# Substitutions in a minibinder against a ModE family protein

The target was a putative transcriptional regulator of the ModE family from Desulfobacterales.

Target sequence: MRIKVKVSIINNSGVPVMGPGPLDLLAKVKEHSSISQAAKGMNLSYVKALNMLNRLEKSLGHKLFLRRRGGNDRGGTELTPFAEYYLDHYSNLEKRVTEFANAEFQSFLKEIESRGEDSRN

Starting binder sequence: EFYLLVEITFDKGSTVVVIFLVVDGKIKFIGFFLSVSKDFNEETKEIAFKLPFKLLEKLKEEEKQ

Every structure and every effect on binding described here was predicted by computer, and none was measured.

## Trial 1: p.Leu5Lys and p.Lys50Arg

Together, p.Leu5Lys and p.Lys50Arg were predicted to boost binding over the starting design, and this variant became the running best. On the binder's first strand, Lys5 kept leucine's backbone hydrogen bond to target Ser8 and its packing against target Ile10. In the binder's helix, Lys50 had sat near the like charge of target Arg115. Arg50 did too, but it also lay against target Phe108 and formed a salt bridge with target Glu111, while binder Leu51 lost its packing against target Glu104. Arginine's flat, charged end suits a site with both an aromatic ring and an acid, which may explain the gain, although neither substitution was tested alone.

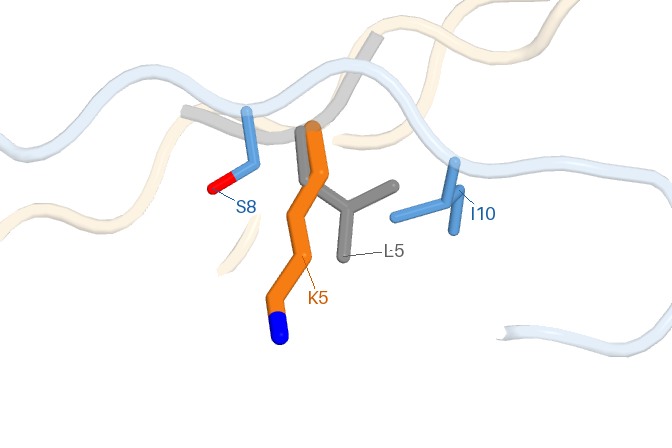
The p.Leu5Lys substitution beside target Ser8 and Ile10, with the old side chain in gray, the new one in orange and target residues in blue. Only one of the repeated predictions is pictured each time, with dashes for its possible hydrogen bonds; a bond that most other predictions lack is treated as absent in the text.

## Trial 2: p.Lys5Leu and p.Val6Glu

Combining p.Lys5Leu with p.Val6Glu was predicted to diminish binding greatly, and both were dropped. The binder could no longer be placed reliably on the target. Leu5 had been compatible with docking in the starting design, so Glu6 was the likelier cause. Binder Val6 had rested against target Val97, a nonpolar neighbor that offers nothing to offset a buried charge.

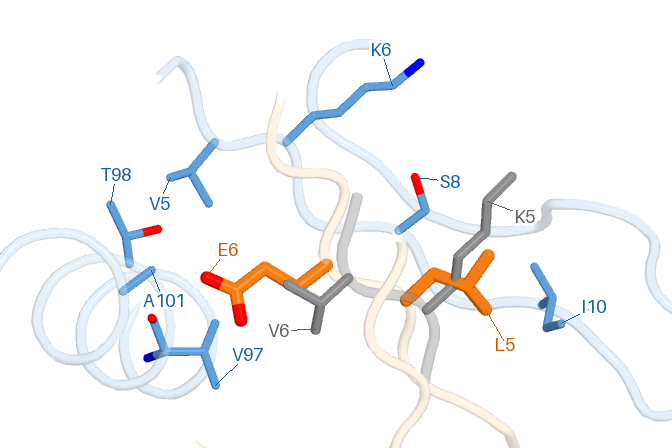
The p.Lys5Leu and p.Val6Glu substitutions with target residues including Ser8, Ile10 and Val97.

## Trial 3: p.Phe2Arg

On its own, p.Phe2Arg was predicted to boost binding strongly, and it was carried forward. Near the start of the binder strand, Phe2 had packed against target Ile9. Arg2 kept that contact, reached target Val17 and donated a hydrogen bond to the backbone of target Ser59. Nearby, binder Tyr3 gained contact with target Asn11, and binder Leu4 with target Ile9. The site appeared to suit a side chain with a nonpolar stem and a polar tip.

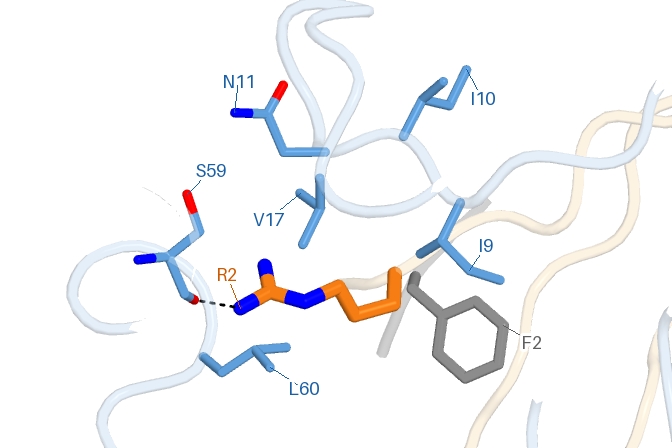
The p.Phe2Arg substitution with target residues including Ile9, Val17 and Ser59.

## Trial 4: p.Leu59Ser and p.Glu62Lys

The helix substitutions p.Leu59Ser and p.Glu62Lys were predicted to diminish binding sharply and were not kept. Binder Leu59 had grazed target Leu93 and Val97, whereas the small, polar serine made no lasting contact. Lys62 replaced a salt bridge to target Arg96 with a close pair of positive charges, and binder Arg2 lost contact with target Val17. Repulsion was a plausible cause, though its share could not be separated from that of the missing leucine.

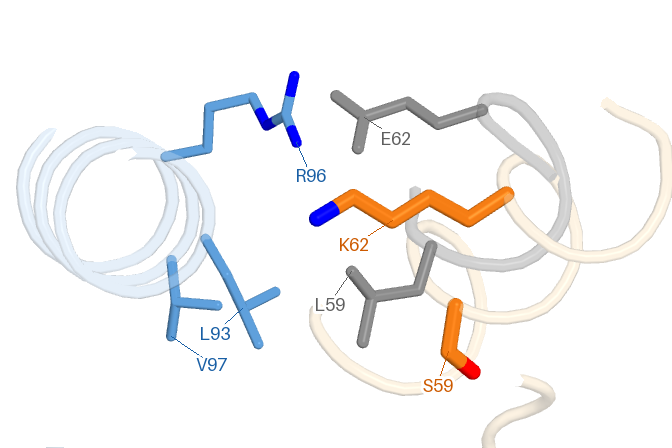
The p.Leu59Ser and p.Glu62Lys substitutions with target Leu93, Arg96 and Val97.

## Trial 5: p.Lys5Gln, p.Val6Thr and p.Ile47Arg

Predicted binding was greatly diminished by p.Lys5Gln, p.Val6Thr and p.Ile47Arg, leaving the running best unchanged. No dependable complex emerged. Threonine put a hydroxyl where valine had met target Val97, and arginine put a charge where the helix residue Ile47 had met target Phe108. Either could have disrupted nonpolar packing, and a contribution from Gln5 could not be excluded.

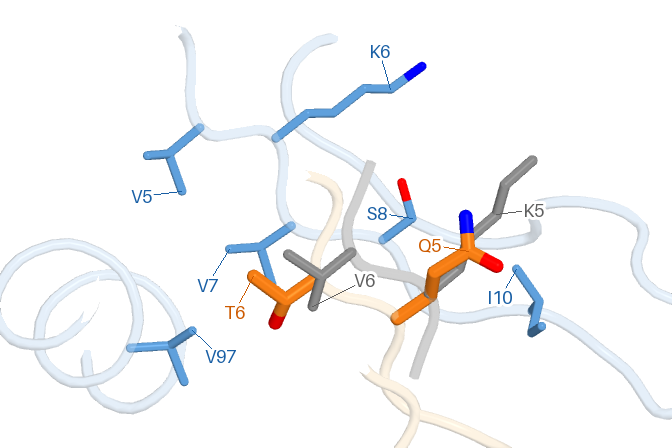
The p.Lys5Gln and p.Val6Thr substitutions with target residues including Ser8, Ile10 and Val97.

## Trial 6: p.Ile8Val

The strand substitution p.Ile8Val was predicted to leave binding about the same, and the binder retained Ile8. Valine packed against target Ile3 as isoleucine had, suggesting that the extra carbon added little.

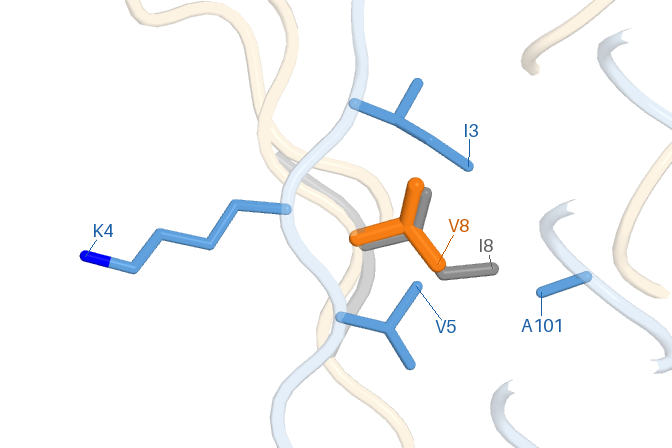
The p.Ile8Val substitution with target Ile3, Lys4, Val5 and Ala101.

## Trial 7: p.Leu51Ala

In the helix, p.Leu51Ala was predicted to diminish binding severely and was rejected. Binder Leu51 had only brushed target Ala101 and Glu104, yet alanine left the binder's placement uncertain. Such light contacts did not explain the loss. Leucine's bulk may instead have supported the binder's own helix and sheet.

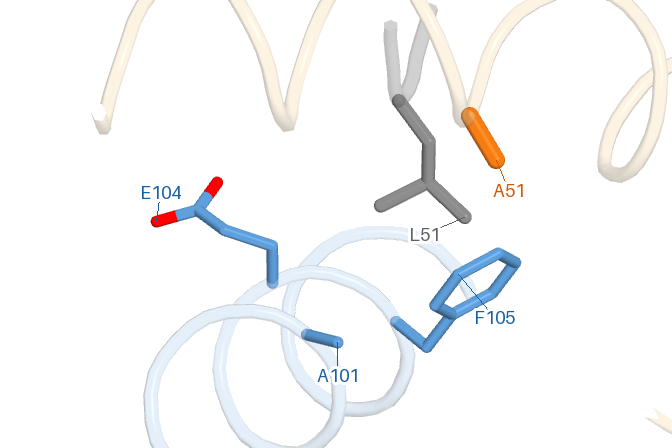
The p.Leu51Ala substitution with target Ala101, Glu104 and Phe105.

## Trial 8: p.Arg2Gln, p.Val6Ile and p.Thr9Ile

The strand substitutions p.Arg2Gln, p.Val6Ile and p.Thr9Ile were predicted to boost binding, and all three entered the running best. Binder Gln2 still lay against target Ile9 but lacked arginine's contacts with target Val17 and Ser59. Binder Ile6 met target Val97 with a larger nonpolar side chain. Binder Ile9 kept the backbone hydrogen bond to target Lys4 and added packing against target Lys6. Isoleucine favors strands, and fuller packing may have outweighed the contacts lost at position 2, but no single substitution could be credited.

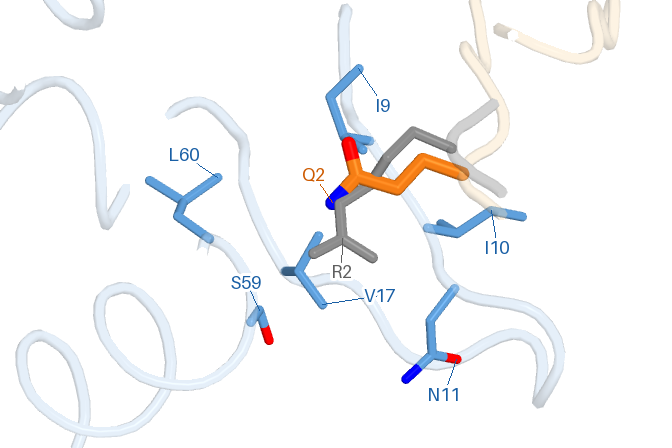
The p.Arg2Gln substitution with target residues including Ile9, Val17 and Ser59.

## Trial 9: p.Leu51Asn

With p.Leu51Asn, predicted binding was greatly diminished, so leucine stayed. In the running best, binder Leu51 packed against target Glu104, whereas the asparagine variant had no reliable docked arrangement. The similar results for small alanine and polar asparagine suggested that this helix position needed nonpolar bulk.

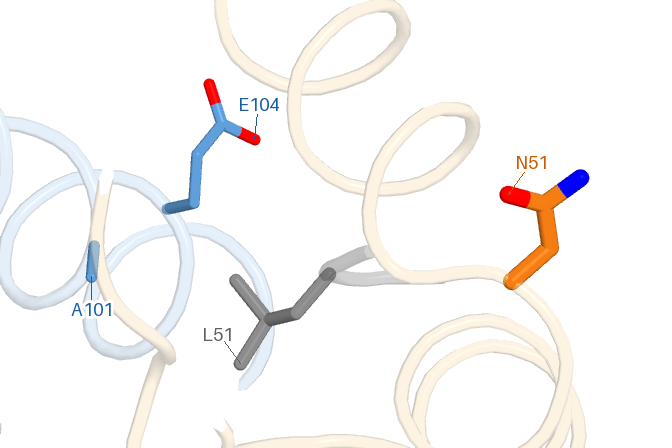
The p.Leu51Asn variant laid onto the earlier design's pose, with target Ala101 and Glu104.

## Trial 10: p.Glu1Asp, p.Ile47Leu and p.Glu62Lys

The combination of p.Glu1Asp, p.Ile47Leu and p.Glu62Lys was predicted to diminish binding steeply and was discarded. Binder Asp1 skimmed target Ile10, Asn11 and Asn12 as glutamate had, and Leu47 preserved the packing against target Phe105 and Phe108. Lys62 still touched target Arg96, but like charges replaced the salt bridge. This reversal was shared with trial 4, making it the leading explanation, although it was not isolated.

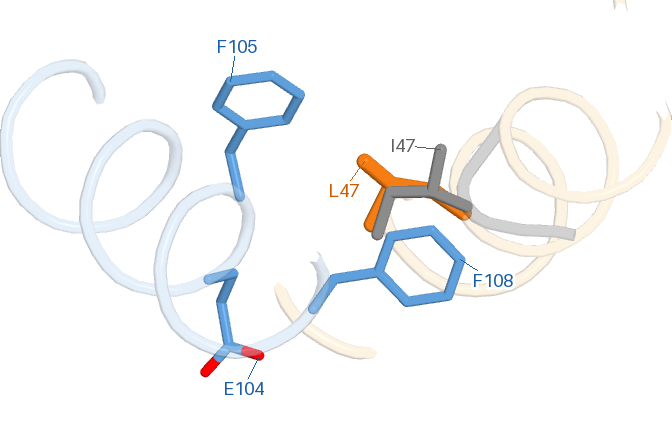
The p.Ile47Leu substitution with target Glu104, Phe105 and Phe108.

## Trial 11: p.Leu4Phe

The single substitution p.Leu4Phe was predicted to diminish binding greatly and was not adopted. Like leucine, Phe4 contacted target Ile9 and Leu93. Packing appeared between binder Lys5 and target Ser8, binder Ile9 and target Lys4, and binder Leu55 and target Val97, while binder Glu62 lost its packing against target Arg96. These changes did not account for the outcome. The rigid ring may have fitted poorly between the target's strand and helix.

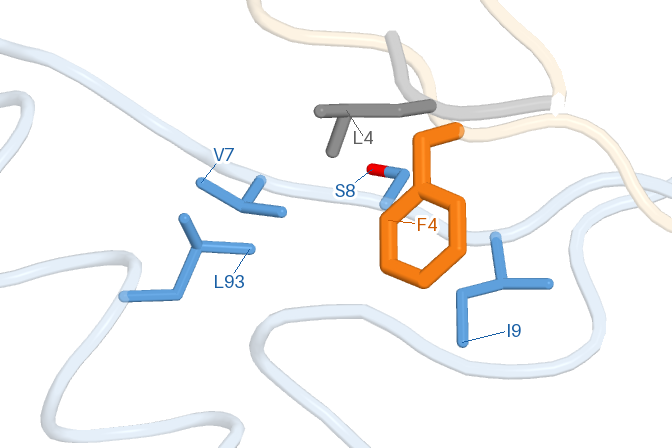
The p.Leu4Phe substitution with target Val7, Ser8, Ile9 and Leu93.

## Trial 12: p.Glu7Phe

Introducing p.Glu7Phe was predicted to diminish binding severely, and glutamate was retained. Binder Glu7 had paired with target Lys6 through a backbone hydrogen bond, but the variant could not be positioned with confidence. Phenylalanine can form the same backbone bond, so that contact alone gave no explanation. An acidic side chain may have been better suited to the neighborhood of the target's lysine.

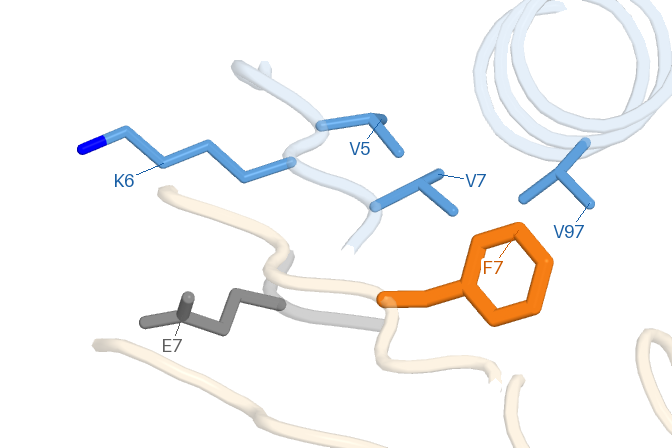
The p.Glu7Phe variant laid onto the earlier design's pose, with target Val5, Lys6, Val7 and Val97.

## Trial 13: p.Ile9Val

Predicted binding was essentially unchanged by p.Ile9Val, and the running best kept isoleucine. Binder Val9 preserved the backbone hydrogen bond to target Lys4 but no longer packed against target Lys6, implying that this side-chain contact was dispensable.

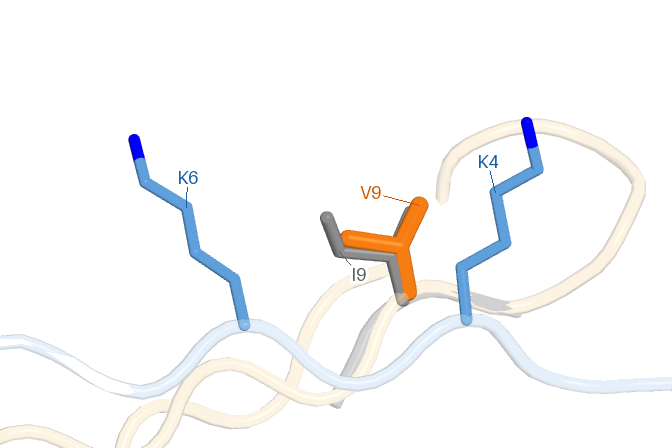
The p.Ile9Val substitution with target Lys4 and Lys6.

## Trial 14: p.Ile6Arg and p.Glu46Ile

Together, p.Ile6Arg and p.Glu46Ile were predicted to diminish binding sharply, and neither was kept. The complex was too uncertain for new contacts to be assigned. Binder Ile6 had packed against target Val97. Binder Glu46 had lain against target Phe108 and formed a salt bridge with target Arg115, despite the nearby negative charge of target Glu111. Losing that bridge may have mattered, but the result also matched the other variants that put a polar or charged residue at binder position 6.

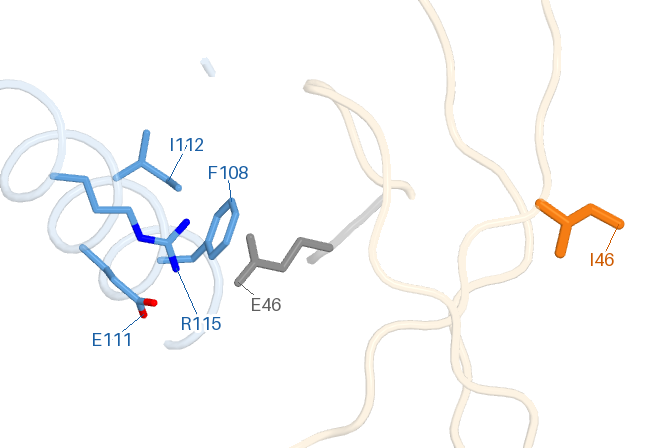
The p.Glu46Ile substitution laid onto the earlier design's pose, with target Phe108, Glu111, Ile112 and Arg115.

## Trial 15: p.Ile8Trp

The substitution p.Ile8Trp was predicted to diminish binding greatly and was set aside. Tryptophan kept the contact with target Ile3 and extended to target Val97 and Ala101. However, binder Leu4 lost contact with target Ile9, binder Phe10 lost contact with target Phe105, and binder Asp11 lost its backbone pairing with target Arg2. Losses toward both ends of the strand suggested that the large ring had wedged it out of position.

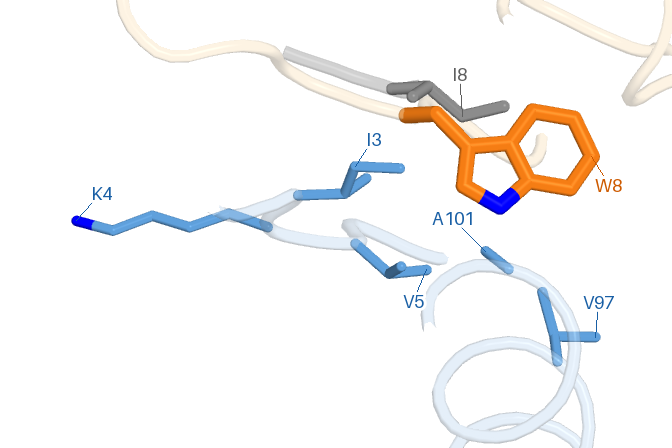
The p.Ile8Trp substitution with target residues including Ile3, Val97 and Ala101.

## Trial 16: p.Gln2Leu and p.Lys54Arg

Pairing p.Gln2Leu with p.Lys54Arg was predicted to diminish binding strongly, so the running best stood. Binder Leu2 kept contact with target Ile9 and added target Asn11. Arg54 retained lysine's packing against target Phe100 and Glu104, formed a salt bridge with the latter and reached target Phe108. Binder Ile47 and Leu51 gained contacts with target Ile112 and Phe108, respectively, while binder Leu4 parted from target Ile9 and binder Glu46 from target Phe108. The interface may have shifted unfavorably, but the contacts pointed to no clear cause.

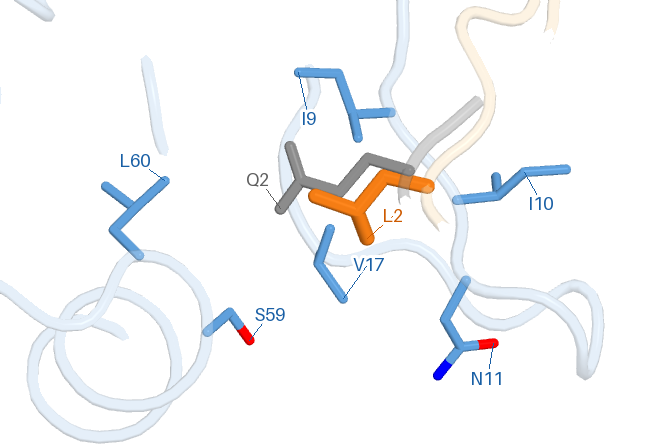
The p.Gln2Leu substitution with target residues including Ile9, Asn11 and Val17.

## Trial 17: p.Leu4Met, p.Lys5His and p.Leu59Phe

The set p.Leu4Met, p.Lys5His and p.Leu59Phe was predicted to diminish binding and was not carried forward. Binder Met4 stayed against target Ile9 but exchanged target Leu93 for Val7. His5 reproduced lysine's contacts, and Phe59 packed more fully against target Leu93 and Val97. Meanwhile, binder Tyr3 lost packing against target Ile10 and Asn11, as did binder Glu62 against target Arg96. Those losses may have outweighed the gains, with no one substitution identifiable as the cause.

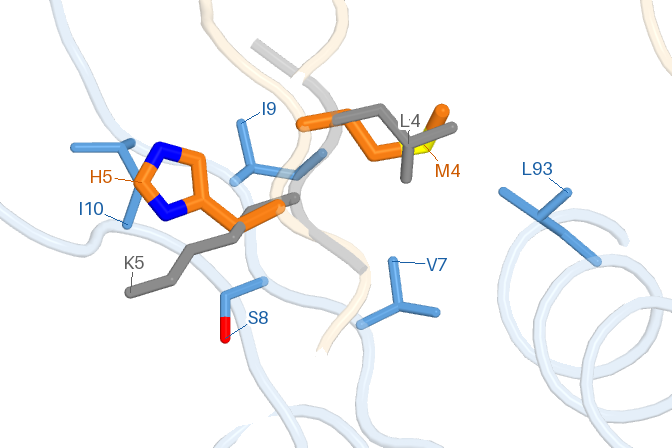
The p.Leu4Met and p.Lys5His substitutions with target Val7, Ser8, Ile9, Ile10 and Leu93.

## Trial 18: p.Gln2Ile

Alone, p.Gln2Ile was predicted to diminish binding greatly, and glutamine remained. Binder Ile2 still touched target Ile9, but binder Leu4 no longer did. That Leu4 contact had also been absent with phenylalanine or leucine at position 2, and present in the running best with arginine or glutamine. A polar-tipped residue may therefore have helped seat this end of the strand.

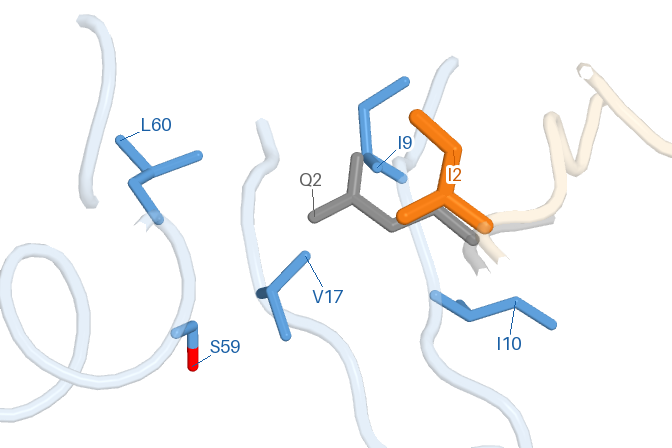
The p.Gln2Ile substitution with target residues including Ile9, Val17 and Ser59.

## Trial 19: p.Asp11Glu

The loop substitution p.Asp11Glu was predicted to have little effect on binding, and aspartate was kept. Binder Asp11 had packed against target Met1 and Arg2 and hydrogen-bonded to the latter's backbone, whereas Glu11 made only glancing contact with either. These interactions at the edge of the site apparently contributed little.

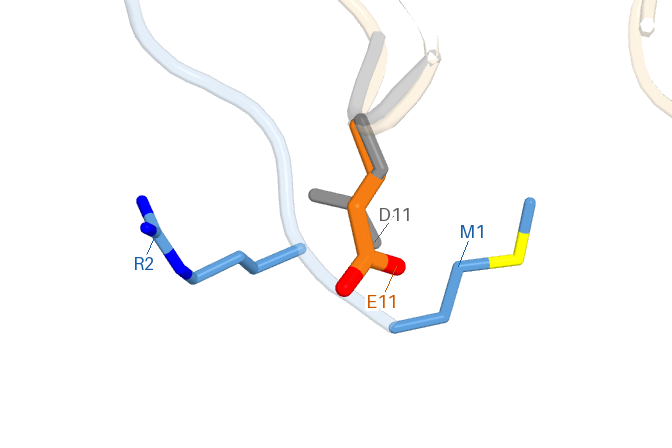
The p.Asp11Glu substitution with target Met1 and Arg2.

## The final design

The best design overall came from trial 8 and was predicted to bind far better than the starting design. It differed from the start by p.Phe2Gln, p.Leu5Lys, p.Val6Ile, p.Thr9Ile and p.Lys50Arg.

Final binder sequence: EQYLKIEIIFDKGSTVVVIFLVVDGKIKFIGFFLSVSKDFNEETKEIAFRLPFKLLEKLKEEEKQ

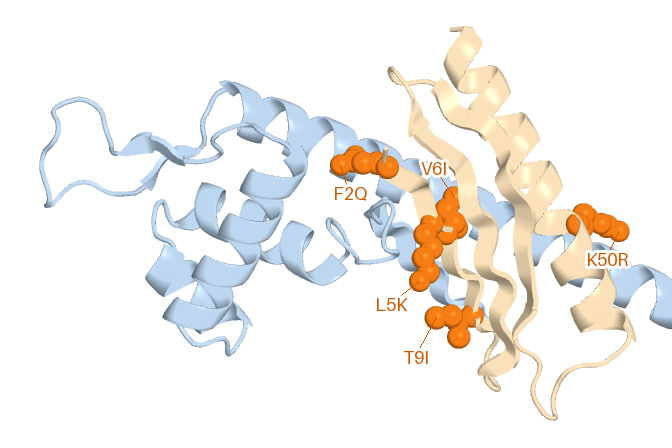
The final complex, with the target in pale blue, the binder in pale orange and side chains that differ from the start as orange spheres.

## What the predictions favored

The predictions favored a binder strand paired with the target's N-terminal strand, with backbone hydrogen bonds from binder positions 3, 5, 7 and 9 to target Ile10, Ser8, Lys6 and Lys4. Medium-sized aliphatic side chains suited its nonpolar contacts: leucine at position 4 against target Ile9 and Leu93, and isoleucine or valine at positions 6 and 8 against target Val97 and Ile3, respectively. Binder position 2 fared best with arginine or glutamine, while positions 9 and 11 tolerated conservative changes.

The binder helix covered the target's C-terminal helix. The favored arrangement had nonpolar binder Ile47, Leu51 and Leu55 along the face bearing target Phe100, Phe105 and Phe108. Salt bridges joined binder Glu46, Arg50 and Glu62 to target Arg115, Glu111 and Arg96, respectively, though none was tested alone.

Single substitutions argued against aromatic rings at binder positions 4, 7 and 8, wholly nonpolar residues at position 2, and small or polar residues at position 51. Combined substitutions also argued, less directly, against polarity at position 6 and a positive charge at position 62. Added contacts were no guarantee of better predicted binding, especially when existing ones along the paired strand were lost.